# Designing a minibinder against a Nocardiopsis methyltransferase

A methionine flanked by arginines marks this site on a Nocardiopsis methyltransferase, presenting a greasy side chain amid positive charge. Every structure and binding change described here is computed, and none has been checked by experiment.

Target sequence: MSTDPALFTRMYERSPDPWDFRDRWYERRKRGLTLAALPEERYGSAFEAGCSIGLLTRGLAARCSRILSMDSAPGAVAQARRELSGLDHVRVVRGRVPEDWPEGTFDLVVLSEVLYYFDNTELRGVLDRTLSSSAPGATVIAVHWRHEAAEHVRTGDDVHRILDGTPWLSRTCRHIEDGFLLEAFTVGHLGTARGEAP

Starting binder, a helical protein of 90 residues: VSFDDDVEDYRELMEEAREIRRQLRRGELSPEDRRLGAFGARMLLEELQSVRKTLEWFRDLGQSNEAREAAYEEVSAYIEEGEEILRELT

The two are predicted to dock like this:
Amino acid sequence: MSTDPALFTRMYERSPDPWDFRDRWYERRKRGLTLAALPEERYGSAFEAGCSIGLLTRGLAARCSRILSMDSAPGAVAQARRELSGLDHVRVVRGRVPEDWPEGTFDLVVLSEVLYYFDNTELRGVLDRTLSSSAPGATVIAVHWRHEAAEHVRTGDDVHRILDGTPWLSRTCRHIEDGFLLEAFTVGHLGTARGEAP
Amino acid sequence: VSFDDDVEDYRELMEEAREIRRQLRRGELSPEDRRLGAFGARMLLEELQSVRKTLEWFRDLGQSNEAREAAYEEVSAYIEEGEEILRELT
């Protein structure tokens, strides 16, 4: 039992990583693949719709002029704020998509491990907000665990099937393995008339 | 806006920081407890500064509102108070 000051104990307890997201090879590898799948070297303004404790966010921040990152879990947000505190171009906000989707325009939208929590209405809402907040030619990147889980509304495979069928998303990268699916897309606000092929 | 819920968490943490300050002023902190209190205060300030940066970002984009401005003022006051507490502990 600690006799430490209550503030220190309270702040220390706000830093859990019980699944070892930081050090596990699977997690480090998935983050690396996600970053490598981004087709542009630099982005202007990014939105990340599920930042957890901020580890992918740190990698994204090196590729963005600014990034807004959101998570609904208070403990995750607290840890992300401390993890990213030295990065002046990173903003961390507690919120739940689609309801709290930020205003503004982004040239990168990151949908990591978030979409399988949503029913059809919520998922449509997230996709509508993704489109309306995307600059022409923006990148959307999505990465999801593939298998069933008790708290998931749908599988990652079902999520990515829906993304693949979305007319304004043009896939630029697909990576498939047993544990997760990763896809990158370009948002097509132009060319809906299906002119000459590129 | 989720910021209102966030600020409530920080109100509780600020009360803990004020208690450390009271213990210091009563001479109730060992040198080790003083050092650990300072680490706690520093971590709290890092989170508060992150919240303020986010609220400033919304303001700079013309996306502020009454709740966000109230949160900005409250967080700014906490940062100022927390910095005073940290100075006393170090």

That methionine is the target's M11, beside R10, R14 and R82. The binder's first two helices face it and reach toward the target's strands around R91 and V93. Each candidate makes one or more changes to the best design so far and is compared with it.

## The helical face and its margins

For this binder, E47I is predicted to hinder binding greatly. The original glutamate, on helix 2, rests against target M11, A78 and R82 and forms salt bridges with R14 and R82. The candidate cannot be placed reliably on the target, probably because isoleucine offers these arginines no opposite charge.

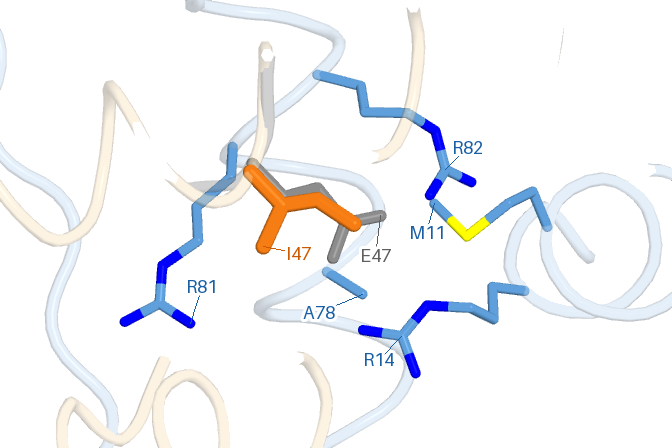
E47I overlaid on the earlier pose near target M11, R14 and R82, with the old side chain gray, the new one orange and target residues blue. In every panel, a dashed line is a polar contact in that particular model; the discussion ignores those that don't recur across predictions.

After F3V, D6Q and E16Q together, the binder is expected to hold the target far more loosely. Binder F3 lies against target V93, D6 pairs with R81 and R94, and E16 pairs with R10 while touching L7. No dependable binding geometry remains. Lost negative charge is a plausible cause, but the changes cannot be separated.

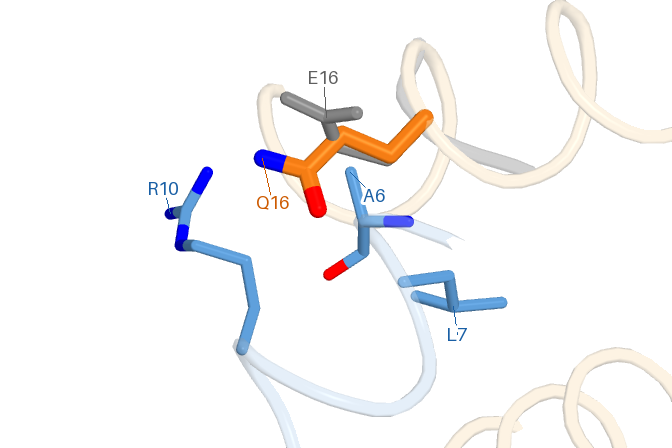
E16Q overlaid on the earlier pose beside target L7 and R10.

With Q63S, predicted binding weakens sharply. This loop glutamine touches target E103 and hydrogen-bonds to its backbone. Serine may be too short to do the same, although so peripheral a contact hardly explains why the whole placement becomes uncertain.

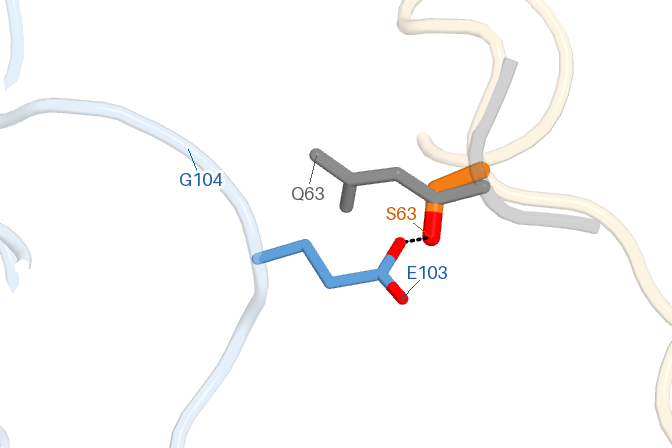
Q63S near target E103 and G104.

G40M is also predicted to be a major hindrance. The glycine, on helix 2, only grazes target L7, F8 and M11, and the methionine version finds no convincing fit. There is probably too little room here for a long side chain.

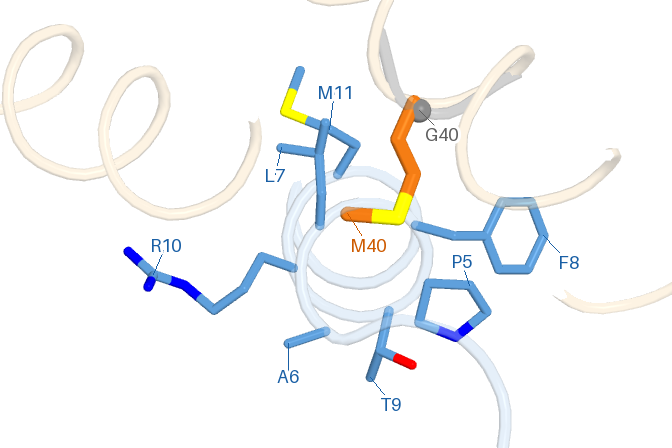
G40M overlaid on the earlier pose among target L7, F8 and M11.

After L13V, E16V and E47K, the modelled grip is far looser. Binder L13 nestles among target R10, M11 and R14, while both glutamates pair with arginines. The changes shorten the leucine, remove both acids and put a positive charge at 47. Any of these could account for the poorly defined complex.

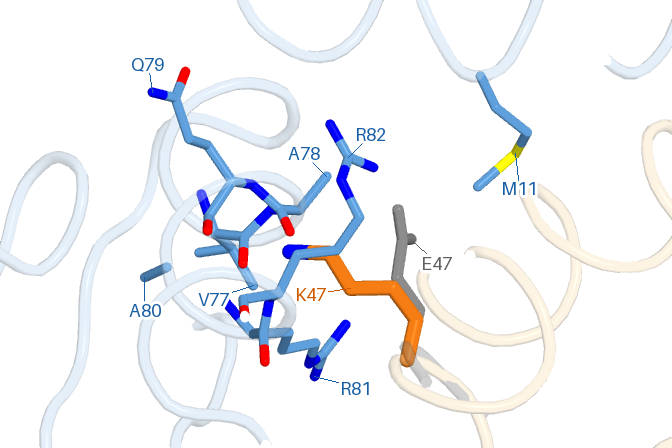
E47K overlaid on the earlier pose near target M11, R81 and R82.

With A41L, predicted binding improves greatly. The alanine on helix 2 scarcely reaches target L7, whereas leucine settles against it. The added hydrophobic contact appears to outweigh a lost hydrogen bond between binder T54 and the backbone of target V92. This candidate becomes the best design so far, and A41L is carried forward.

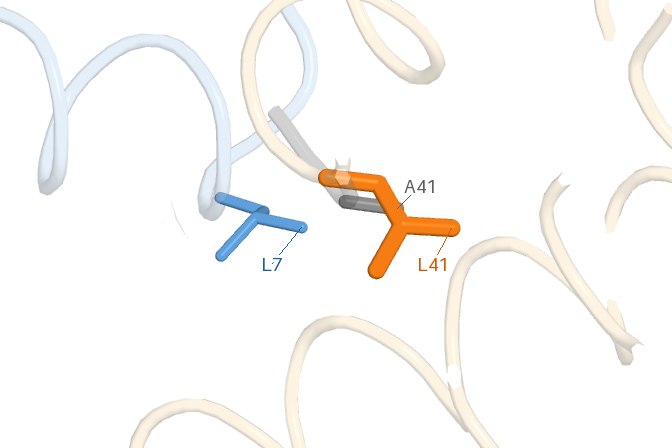
A41L beside target L7.

## Around target M11, R14 and R82

For this binder, E47R is expected to hinder binding severely. The glutamate's salt bridges to target R14 and R82 give way to an unresolved complex. Placing another arginine among them presumably turns attraction into repulsion.

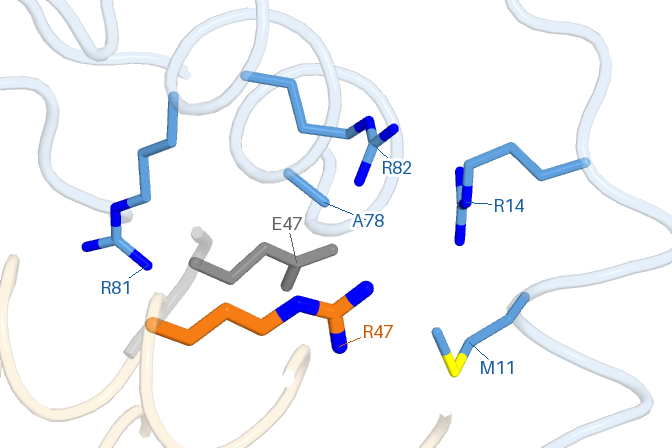
E47R among target M11, R14, R81 and R82.

After M43F, the binder is predicted to hold on more loosely. Both side chains touch target M11 and R82 from helix 2, but binder K53 loses its hydrogen bond to the backbone of target S85. A rigid ring may fit this spot less well than a flexible methionine.

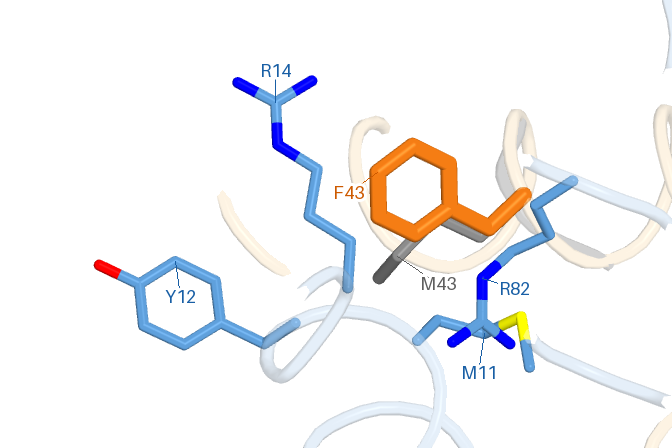
M43F near target M11, Y12, R14 and R82.

With A17K, F39Y and E47P, computed binding falls steeply. Binder A17 skims target L7 and F39 leans on F8, but neither replacement keeps a stable contact. Proline touches target R81 and R82 without forming salt bridges, and may distort helix 2. Binder L13 also loses target M11, and E16 loses L7 and R10. No single change can be blamed.

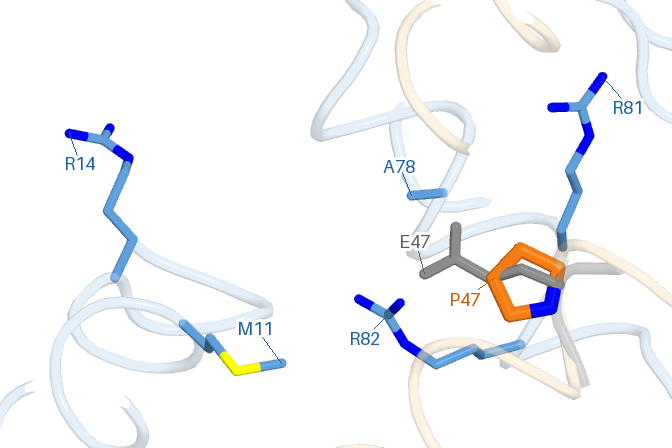
E47P near target R14, R81 and R82.

L13E is predicted to hinder binding badly. The leucine on helix 1 fits among target L7, R10, M11 and R14, and with glutamate the binder has no trustworthy placement. Despite the arginines, this position seems to need nonpolar bulk, which suits L7, M11 and the arginines' hydrocarbon stems.

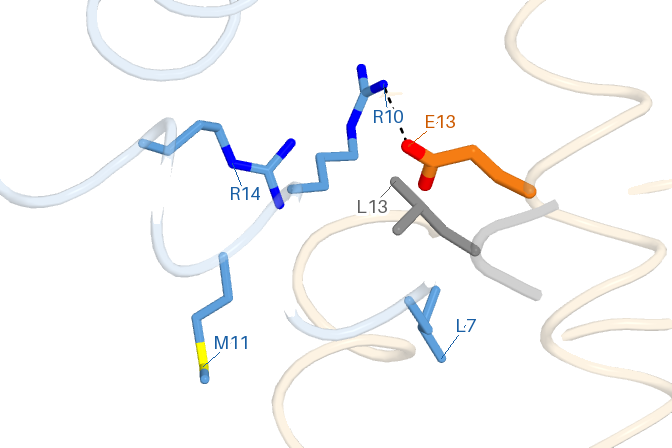
L13E among target L7, R10, M11 and R14.

After F3W, D6I and E47D, the expected hold is much looser. These changes enlarge the ring against target V93, remove the acid paired with R81 and shorten the one paired with R14 and R82. The resulting arrangement is uncertain. Aspartate may lack the necessary reach, but it is not tested alone.

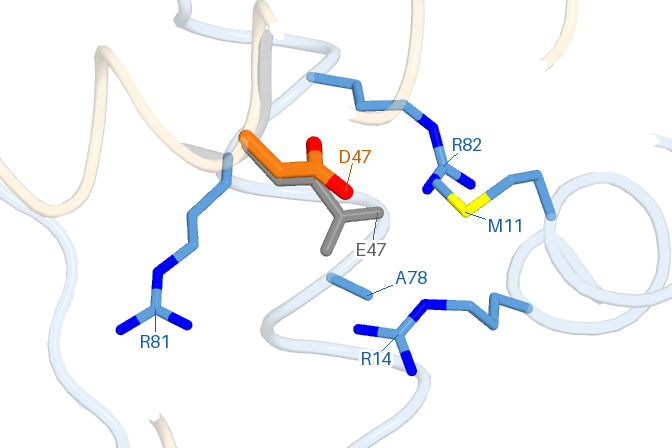
E47D overlaid on the earlier pose near target R14 and R82.

## The target's N-terminal patch and the binder's third helix

With L36E, F39L and Y78Q, predicted binding improves. On helix 2, L36 touches target D4, P5 and F8, while its replacement keeps only F8. Position 39 stays against F8 with a smaller side chain, and position 78, on helix 3, has no lasting contact in either form. Binder E16 gains packing against target R10. These contacts do not clearly explain the gain or single out one change. All three are carried forward in the best design so far.

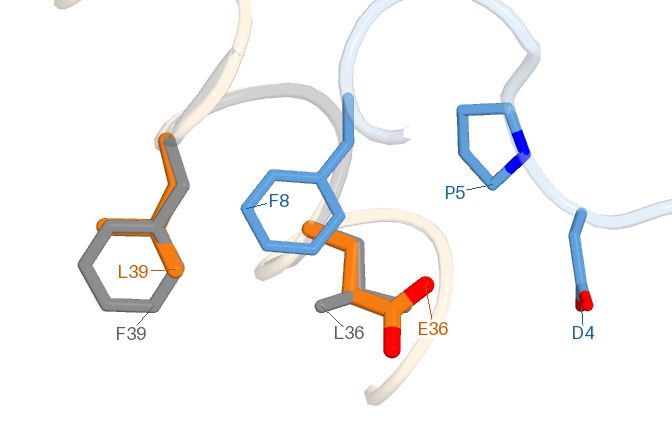
L36E and F39L beside target D4, P5 and F8.

For this binder, R68K is predicted to help binding. Neither side chain engages the target from this position on helix 3. Elsewhere, binder E36 gains contact with target P5, and D6 stops packing against R94. Any benefit is presumably indirect, and the contacts leave it unexplained. R68K joins the best design so far.

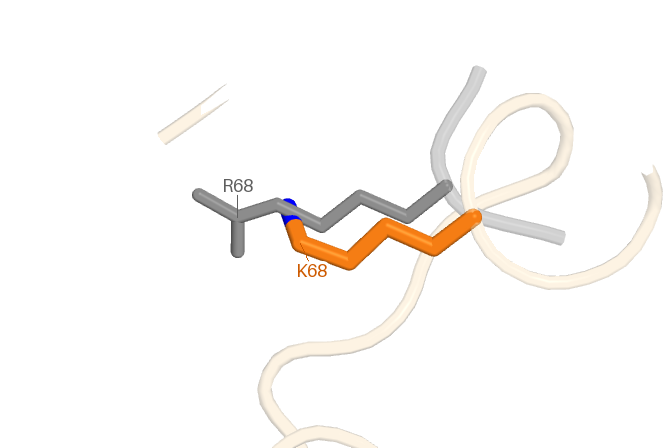
R68K, with no target residue close enough to be drawn.

## The binder's N-terminus and first helix

After D5N, the modelled hold is looser. The aspartate only brushes target R94, while asparagine rests against it. Closer contact evidently is not enough, perhaps because the negative charge attracts this arginine even without a salt bridge.

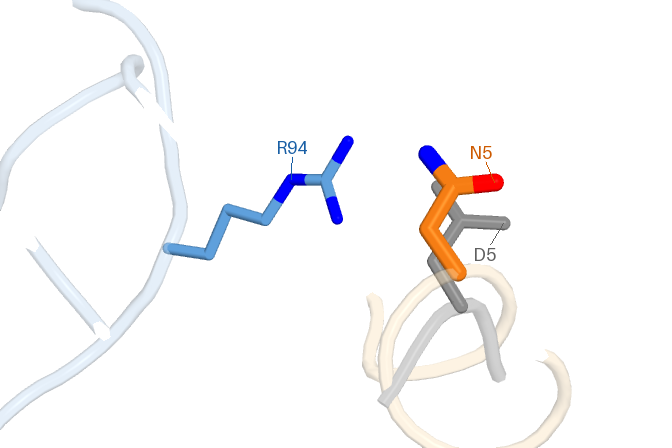
D5N beside target R94.

With F3D, predicted binding weakens drastically. The loop phenylalanine now lies only lightly against target R81 and V93, yet the aspartate version cannot be positioned with confidence. A charge may be unwelcome beside the valine, though such light contact does not fully explain the size of the loss.

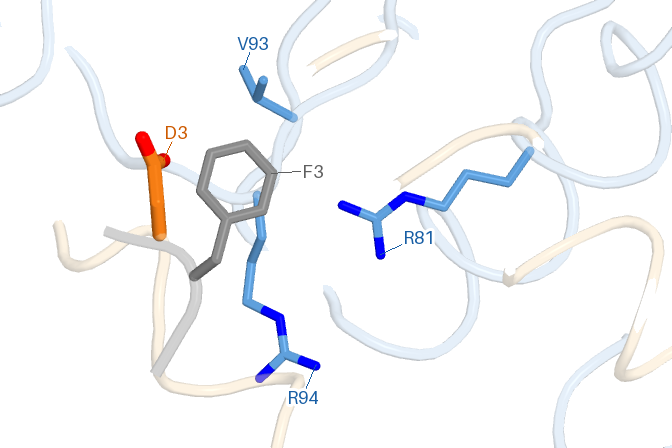
F3D overlaid on the earlier pose near target R81, V93 and R94.

Together, D5N, L13R and E36I are expected to hinder binding. Position 5 still only skirts target R94. Arginine at 13 keeps R14 from the leucine's old neighbours and brings like charge close to R14 and R82. Isoleucine at 36 removes an acid near target D4 and keeps F8, but loses P5. The binder shifts: E16 gains a salt bridge with target R14, while D6 and E12 lose theirs with R94 and R10. Repulsion may contribute, but D5N is already unfavorable alone.

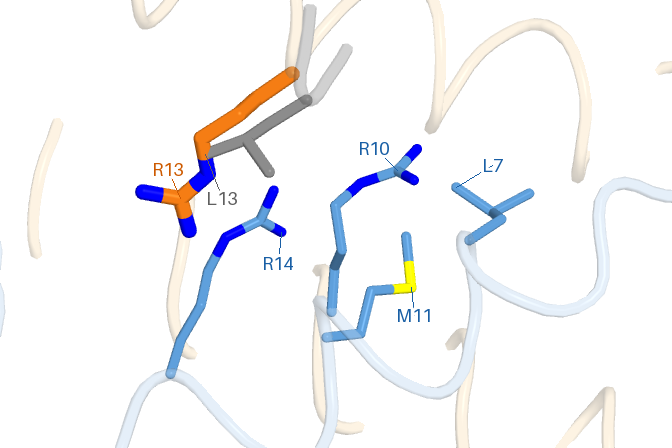
L13R among target L7, R10, M11 and R14.

After A17F, the binder is predicted to grip more loosely. Alanine just reaches target L7, whereas phenylalanine finds no stable partner and the binder moves. Binder E47 gains a salt bridge with target R81, but L13 loses R10, I20 loses L7 and E36 loses P5. The ring seems too large for the original arrangement.

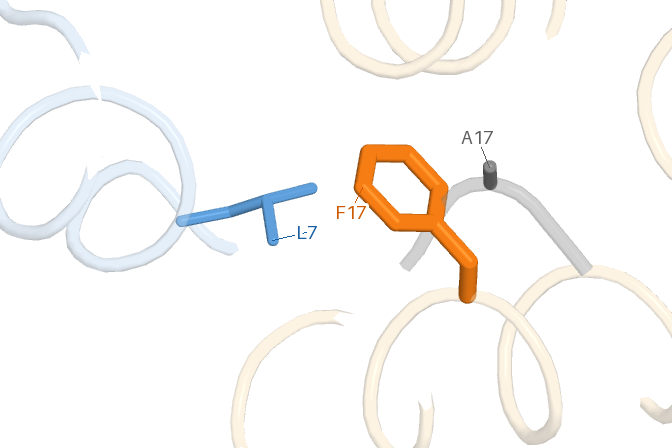
A17F beside target L7.

With L13G, computed binding drops sharply. Glycine gives up the leucine's contacts with target L7, R10, M11 and R14 and merely grazes F8. The binder slides, bringing E16 and I20 against target F8 while I20 loses P5. This again suggests that position 13 needs hydrophobic bulk, though glycine may also loosen the helix.

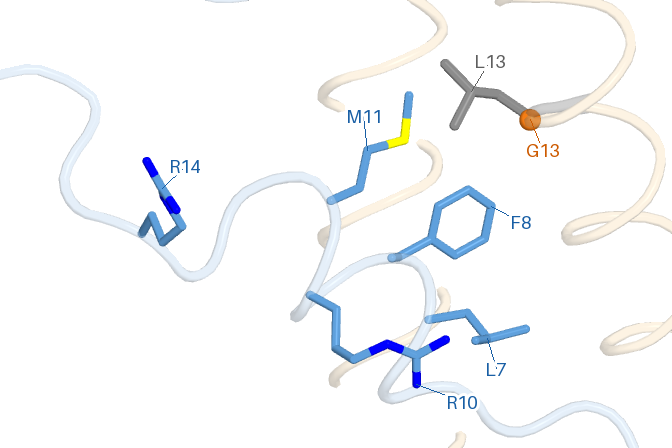
L13G near target L7, F8, R10, M11 and R14.

## What the target asks of a binder

The best design overall carries L36E, F39L, A41L, R68K and Y78Q. Its interface is modelled with confidence, and it is predicted to bind far better than the starting design.

Final sequence: VSFDDDVEDYRELMEEAREIRRQLRRGELSPEDRREGALGLRMLLEELQSVRKTLEWFRDLGQSNEAKEAAYEEVSAQIEEGEEILRELT

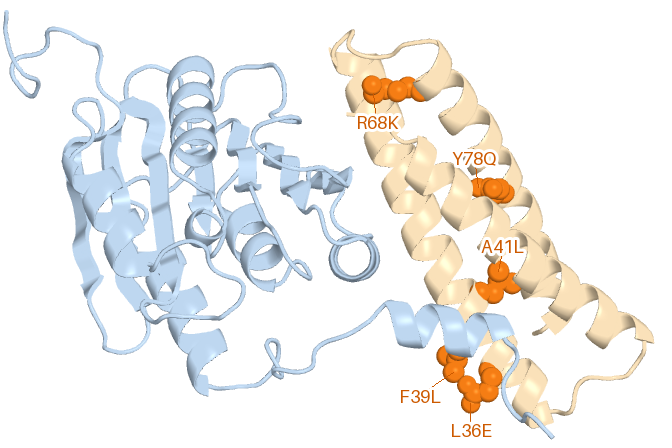
The final complex, with the target pale blue, the binder pale orange and side chains that differ from the start as orange spheres.

The predictions favor hydrophobic side chains against target L7 and M11, with acids facing the surrounding arginines. Binder position 13 prefers leucine, 41 gains from leucine against L7, and 43 does better with methionine than phenylalanine. Glutamate at 47 pairs with target R14 and R82, and every candidate replacing it fares far worse.

Binder D6, D9, E12 and E16 supply further salt bridges to target R81, R94 and R10, while K53, T54 and W57 cover the strands around R66 and R91. None of these is tested individually. The predictions also favor keeping binder F3, D5 and Q63, although their contacts are light or peripheral.

They argue against bulky side chains at binder positions 17 and 40, charge or glycine at 13, and loss of the acid at 47. Even beside so many arginines, an acid is a poor choice where it displaces the leucine that covers L7 and M11.